# Reshaping a minibinder against a Brachyspira epimerase/dehydratase family protein

A phenylalanine juts from one of the target's helices, with a tyrosine nearby and arginine-bearing loops around it. This patch, on an NAD-dependent epimerase/dehydratase family protein from Brachyspira, was the site for a 70-residue helical binder. All structures and binding outcomes here were computed, and none was measured at the bench.

Target: MNIILVGASGYLGNKLLIDMKNKGYNILCLIRKTTDINKINQYTNLYLYVEDKDFIKKLNDFKSDILIYSACAYERNNIKYQDILEANFLLPIKLLIELKNLKTYIYIGTSLGKYTNTYALSKSQMAEWGKYYSITNNINFFNILLENFYGKNEPNDRFLHYIIKKLKNNEDIDLTDGKQKRDFVYIEDVINALNLIMESNLKGYIDIPIGSGKAISIRELVEYIKELLNSKSNLNFGAVPSRNNEYSGISDLSILNKIGFQPKYDFKSGIKKLL

Starting binder: SLRELREAVENGGLEERIAALARVYRDPKREGVNDPRLQERLVDAADSLFFDDPGARESLRDVVEALESR

In silico complex, binder last:
């Protein structure tokens, strides 16, 4: 299977690259000159730079049926609105329009509401173009509504890594009141869901939620990790403002269940993989 | 202070941002966070940090800039 992967140096994108290489897929990575090539070249020798004037022609010559768009402008220093728009909208729309004979476009979107920030807005706008193009051009466009995923070797600036580090060092932690809930999904379950989607007979435009189907509060999450680590840290709930009575969404896994997906992990079993 | 929060947003990590948020929340009147819309945005931005929401830093920067321009 020939796959174009965009965003292969990101946390999710790199896990996908490794998994697809281990499955014997033929993967072409579209990258930037600023990409850490060491994350890529040990898994594939097929990569193109977006700065190459001919990159569209070269992508079309690869004759891939599937594109996976996993690039995002996520928590990098000095990120600007222009960078968010380029990563989340302008490049993905250029690929949608200009790649010929592409049958399936898998776009890693977000479960955030469209007006949460410009990141979420740009993801939603891309999905609207994906829907339009799937109707008018008979392409499958799967907008992945991804929940909060976590796994081993996350960047140090991620919340779970920060919490684990503070708890291991018996350092006190300032927190919200901890009542807000989110669906946390283990990275291996995200990869398995994406594999099932790629192998499926799904057609047309589909919003596909990926999550664990369960919600956990910040309080439950932090208290559980503290218990597992036998930490002496004080948890200063309420030191940071939060909304009262916040309703959290739980992923609707009905589409994924129809194609054979069942999550392997809930938060309690998944977090143990990190400890 | 709001200056400390701006510094944490631009040059700090998650720990610095949380610490600066806690200090601003301790005395929101002194920091000029008594506008209800800006308070709601600050709460949403703090929430986004605790869930690693994509664009959380952007959201926080935007609130800080709005507070600074008053």

Each mutant was made from the best design so far and compared with it. Mutations always refer to the binder.

## 1. E58Y

Glu58, in the binder's fourth helix, hydrogen-bonded to the side chain and backbone of target Thr118. With tyrosine there, the complex was predicted to form less readily. No reliable pose emerged, but a bulky ring probably cannot reproduce the carboxylate's hydrogen bonds.

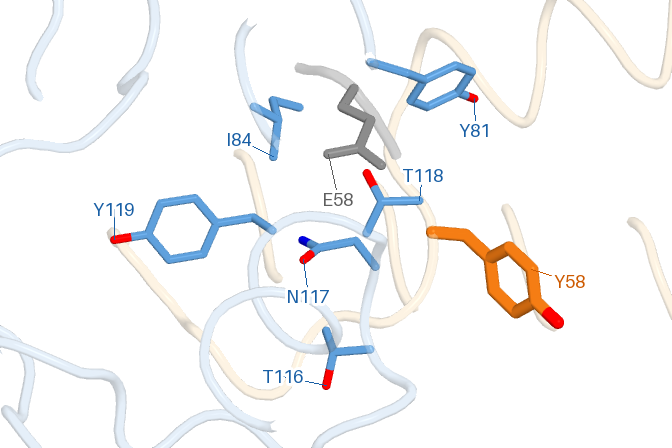
E58Y overlaid on the earlier design's pose near Asn117 and Thr118, with the old side chain gray, the new one orange and target residues blue. Here and below, any dashes link polar atoms that lie close in one sampled model; some don't hold up in repeat predictions, and the text doesn't count them.

## 2. I18T

Ile18, in the second helix, rested against target Tyr162 and Asp174. The model suggested that threonine lowered affinity. Thr18 only grazed target Asp174 and Val240, apparently too short to reach the tyrosine.

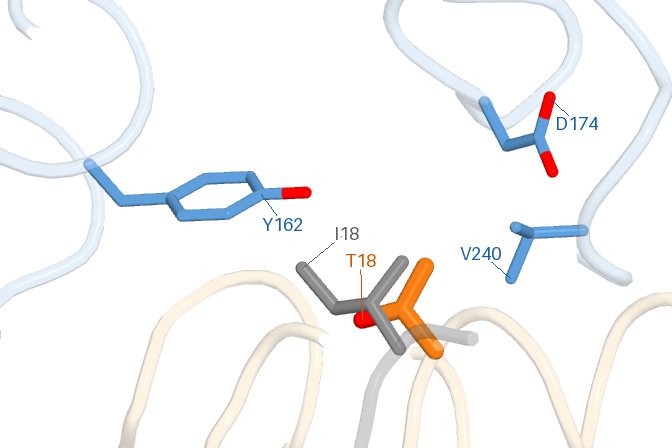
I18T with target Tyr162, Asp174 and Val240.

## 3. E15H/Y25L/G55E

Glu15 lay against target Tyr162 and paired with Lys166, Tyr25 covered target Ala239 to Pro241, and the Gly55 backbone hydrogen-bonded to target Asn117. This mutant was predicted to bind far worse. The model could not place it confidently, and the three effects cannot be separated.

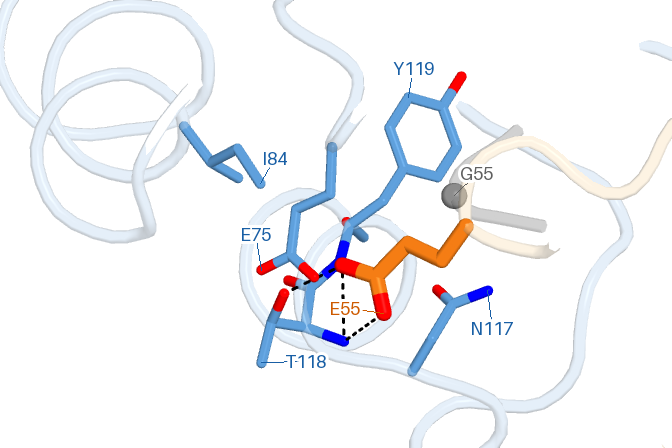
G55E with target Asn117, Thr118 and Tyr119.

## 4. D47E

Asp47, in the third helix, hydrogen-bonded to target Gln180. Lengthening it to glutamate raised the predicted affinity, and this became the best design so far. Glu47 packed against Gln180 instead, while binder Phe51 lost touch with target Lys181. These contacts do not explain the gain.

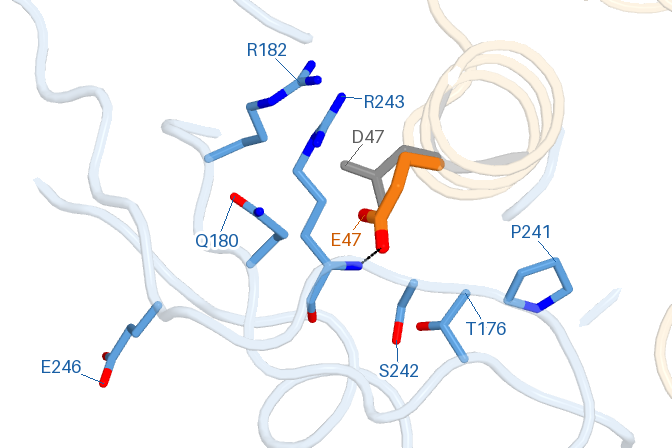
D47E with target Gln180, Arg182 and Arg243.

## 5. R17Q/V43A/E47D

Arg17 had no lasting target contact, Val43 sat against target Pro241 to Arg243, and Glu47 leaned on target Gln180. The combination was predicted to enhance affinity and was carried forward.

Gln17 stayed off the interface and Ala43 kept the valine's partners. The restored Asp47 now hydrogen-bonded to target Ser242 and the Arg243 backbone, and binder Leu42 reached target Pro241. The helix may have settled closer to this loop, though no single mutation can take the credit.

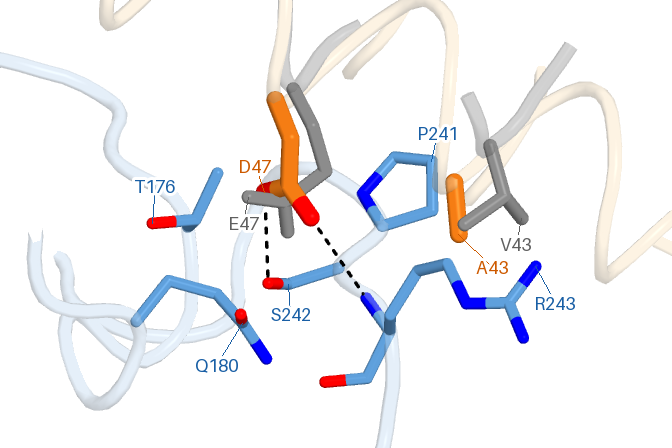
E47D and V43A with target Pro241, Ser242 and Arg243.

## 6. I18L/L21A/F51A

Ile18 touched target Tyr162 and Asp174, Leu21 touched target Val240, and Phe51 nestled among target Gln180, Arg182, Phe184 and Ile218. Modelled engagement waned sharply. Leu18 kept only Tyr162, Ala21 made no steady contact, and Ala51 lost Gln180 and Phe184. Thinner packing across both helices is a plausible cause, with each mutation's share unknown.

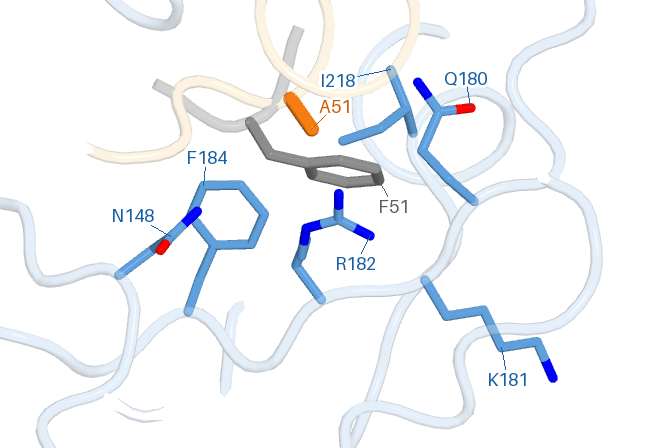
F51A with target Gln180, Arg182, Phe184 and Ile218.

## 7. E15Y/D52M/P54I

Glu15 paired with target Lys166. In the binder's loop, Asp52 paired with target Arg158 and hydrogen-bonded to the Phe159 backbone, while Pro54 lay against target Tyr74 and Tyr119. The mutant complex was expected to form far less readily, and no trustworthy pose was found. Removing acidic partners and a loop-stiffening proline could each have contributed.

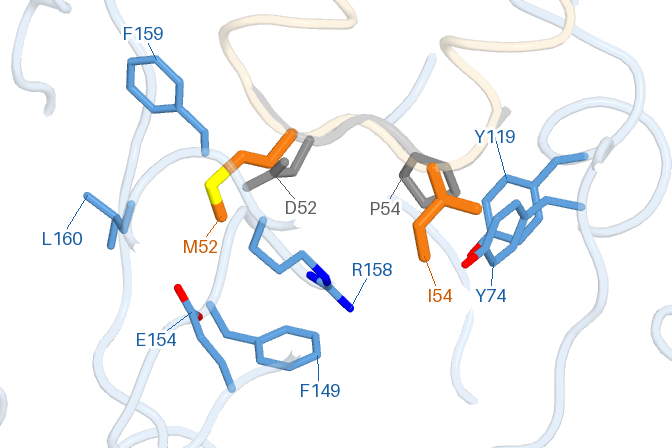
D52M and P54I with target Tyr74, Tyr119, Arg158 and Phe159.

## 8. F51W

Phe51 filled the pocket lined by target Gln180, Arg182, Phe184 and Ile218. The model suggested that tryptophan left affinity about where it was, so phenylalanine stayed. Trp51 reached further, to target Ile216 and Leu221, but binder Asp47 lost contacts with target Ser242 and Arg243. The gains and losses may have cancelled.

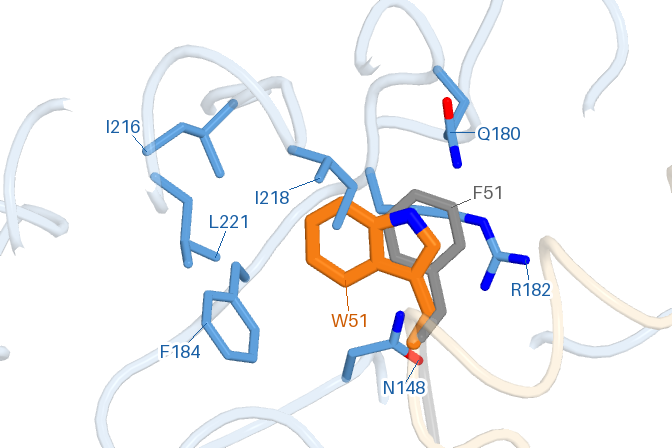
F51W with target Phe184, Ile216, Ile218 and Leu221.

## 9. E58S

Glu58 now touched target Glu75 and Asn117 as well as hydrogen-bonding to Thr118. The serine mutant was predicted to bind worse. Ser58 contacted only Glu75. Taken with the tyrosine result, this suggests that the position needs both glutamate's reach and its hydrogen-bonding tip.

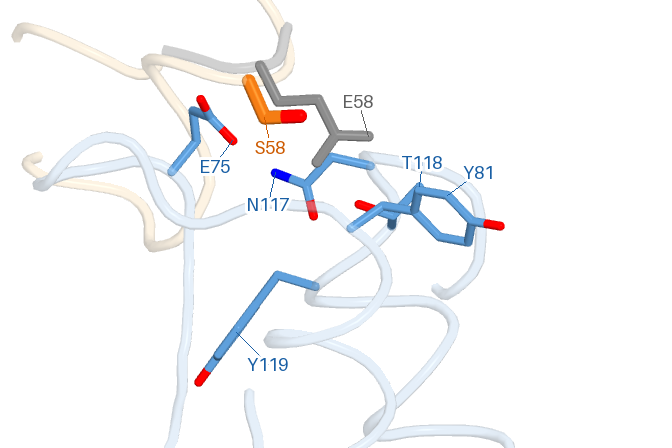
E58S with target Glu75, Asn117 and Thr118.

## 10. L14P

Leu14, in the second helix, packed against target Phe159 and Tyr162. Proline neither raised nor lowered the predicted affinity appreciably and was not kept. Pro14 retained both aromatic partners and added target Asp157. Proline often disrupts helices, but was presumably tolerated because this position lies near the helix's start.

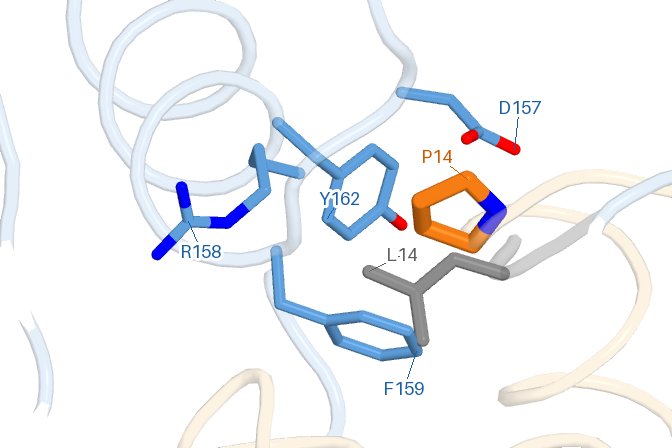
L14P with target Asp157, Phe159 and Tyr162.

## 11. E40D

Glu40, in the third helix, had no persistent contact with the target. Aspartate was predicted to be roughly neutral for affinity, and glutamate remained. Asp40 did form a salt bridge with target Arg243, but an ion pair at the rim may barely repay the cost of displacing water.

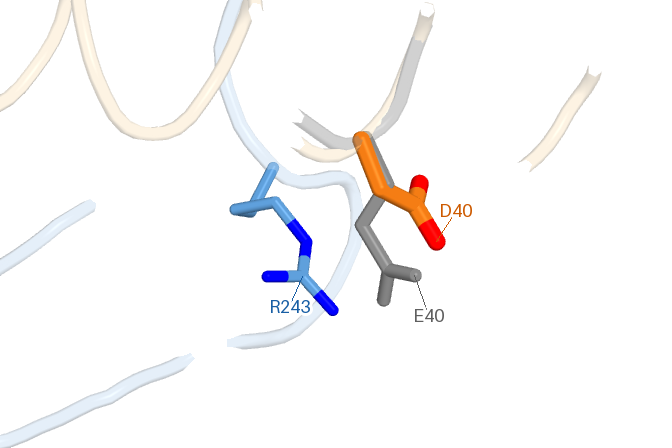
E40D with target Arg243.

## 12. E15I

Glu15 lay on target Tyr162 and paired with Lys166, despite the like charge of nearby target Glu171. With isoleucine, computed engagement fell steeply. Ile15 still touched Tyr162, but the salt bridge was gone, suggesting that this charge pair mattered greatly. Both earlier mutants that replaced Glu15 also fared badly, although they carried other changes.

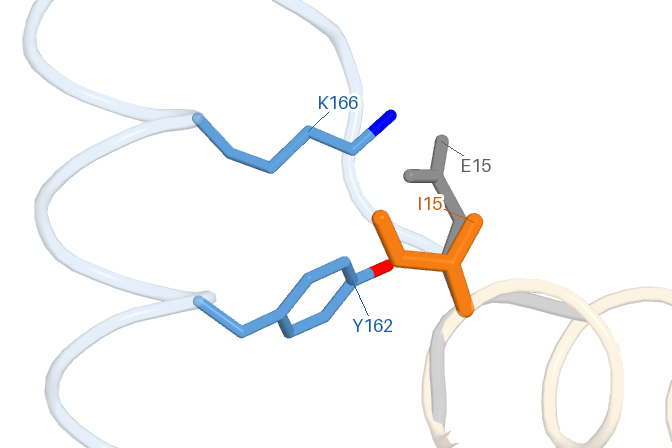
E15I with target Tyr162 and Lys166.

## 13. I18A

Ile18 still rested on target Tyr162 and Asp174. With alanine, the complex was predicted to form less readily. Ala18 merely brushed target Val240, and binder Asp47 lost contacts with target Ser242 and Arg243. As with threonine, a smaller side chain apparently could not bridge to Tyr162.

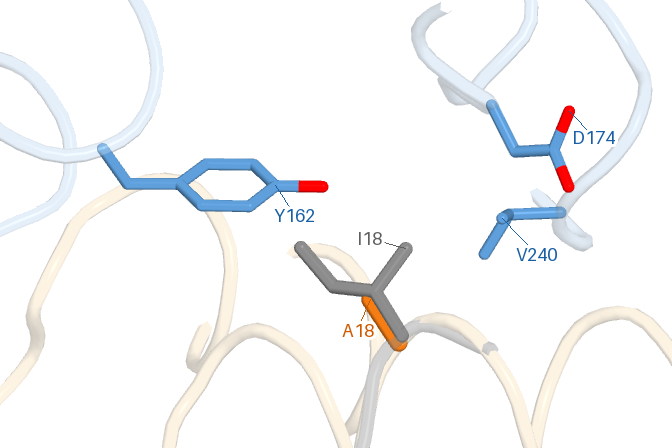
I18A with target Tyr162, Asp174 and Val240.

## 14. A22S/D47T/G55R

Ala22 touched target Asp174, Asp47 hydrogen-bonded to target Ser242 and the Arg243 backbone, and Gly55 made its backbone bond to target Asn117. The model suggested much lower affinity for this mutant.

Ser22 gained a hydrogen bond to Asp174, Thr47 lost Ser242, and Arg55 traded the Asn117 bond for packing on target Tyr74 and Tyr119. The loop may need glycine's conformational freedom, but Gly55 was never changed alone.

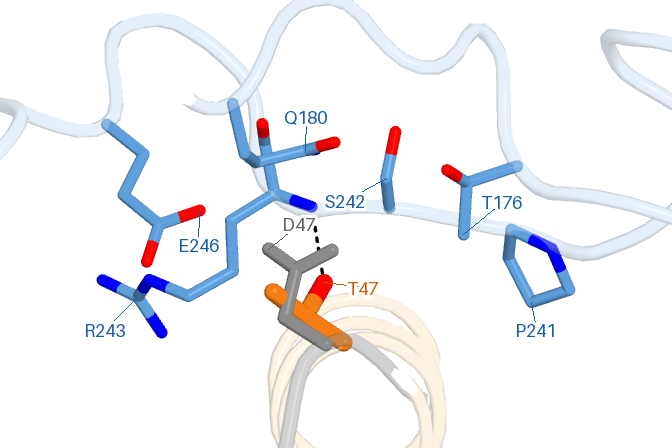
D47T with target Ser242 and Arg243.

## 15. F50E

Phe50, in the third helix, packed against target Phe159, Leu175, Thr176, Ile218 and Val240. The glutamate mutant was predicted to bind better, and it became the best design so far.

Glu50 gave up Leu175 and Val240 but kept the other partners, and it hydrogen-bonded to the side chain and backbone of Thr176. Salt bridges also appeared from binder Arg26 to target Asp174 and from binder Asp47 to target Arg182. The carboxylate likely satisfied polar groups that the ring had only covered.

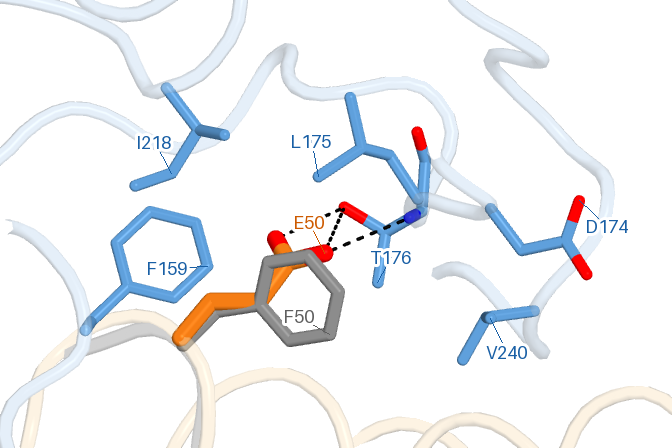
F50E with target Phe159, Thr176 and Ile218.

## 16. F51D

Next door, Phe51 still sat among target Gln180, Arg182, Phe184 and Ile218. Aspartate lowered the predicted affinity and was not kept. Asp51 formed a salt bridge with Arg182 but lost the rest of the pocket, and binder Asp53 lost its own bridge to that arginine. Exchanging one charge partner for another apparently could not repay the lost aromatic packing.

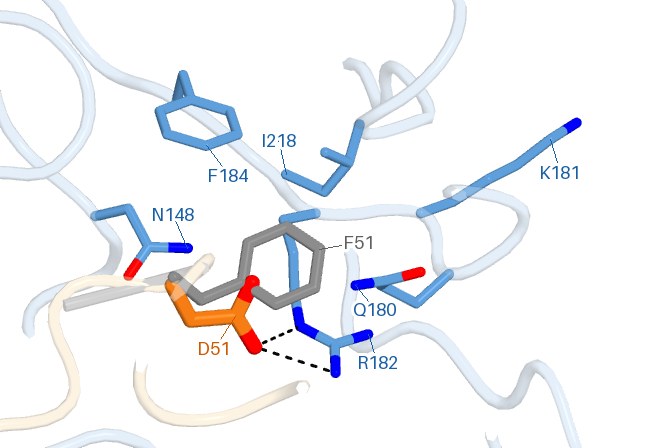
F51D with target Arg182, Phe184 and Ile218.

## The best design

Mutant 15 was the best overall, differing from the start by R17Q/V43A/F50E. Its interface was modelled with confidence, and it was predicted to bind far better than the starting binder.

Final binder: SLRELREAVENGGLEEQIAALARVYRDPKREGVNDPRLQERLADAADSLEFDDPGARESLRDVVEALESR

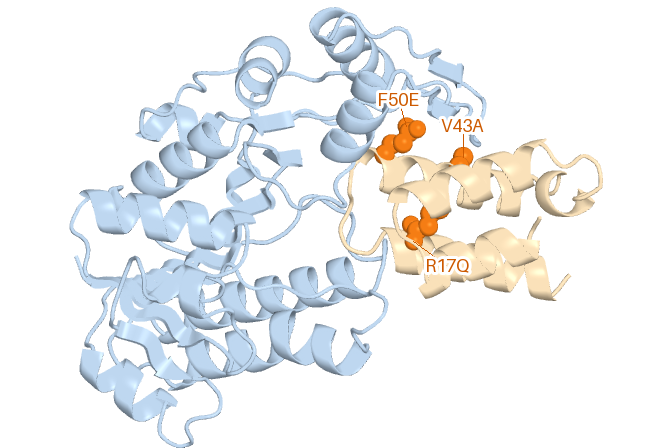
The final complex, with the target pale blue, the binder pale orange and side chains that differ from the start as orange spheres.

## What this target wants

The predictions favor well-placed carboxylates: binder Glu15 against target Lys166, Glu50 against target Thr176 and Glu58 against target Thr118. They also favor hydrophobic bulk at binder position 18, beside target Tyr162, and an aromatic ring at 51, beside target Phe184 and Ile218. Positions 50 and 51 thus preferred different chemistry despite being neighbors.

An acid suited binder position 47, and the small Ala43 accompanied a predicted gain. Tyr25 and the loop from Asp52 to Gly55 also carry the modelled interface and seem worth preserving, though the changes tried there all came in combinations.

The predictions argue against shrinking Ile18, removing the acids at 15 or 58, or trading the ring at 51 for a charge. Extra contacts alone, whether from a larger ring or a salt bridge at the rim, brought no clear predicted benefit.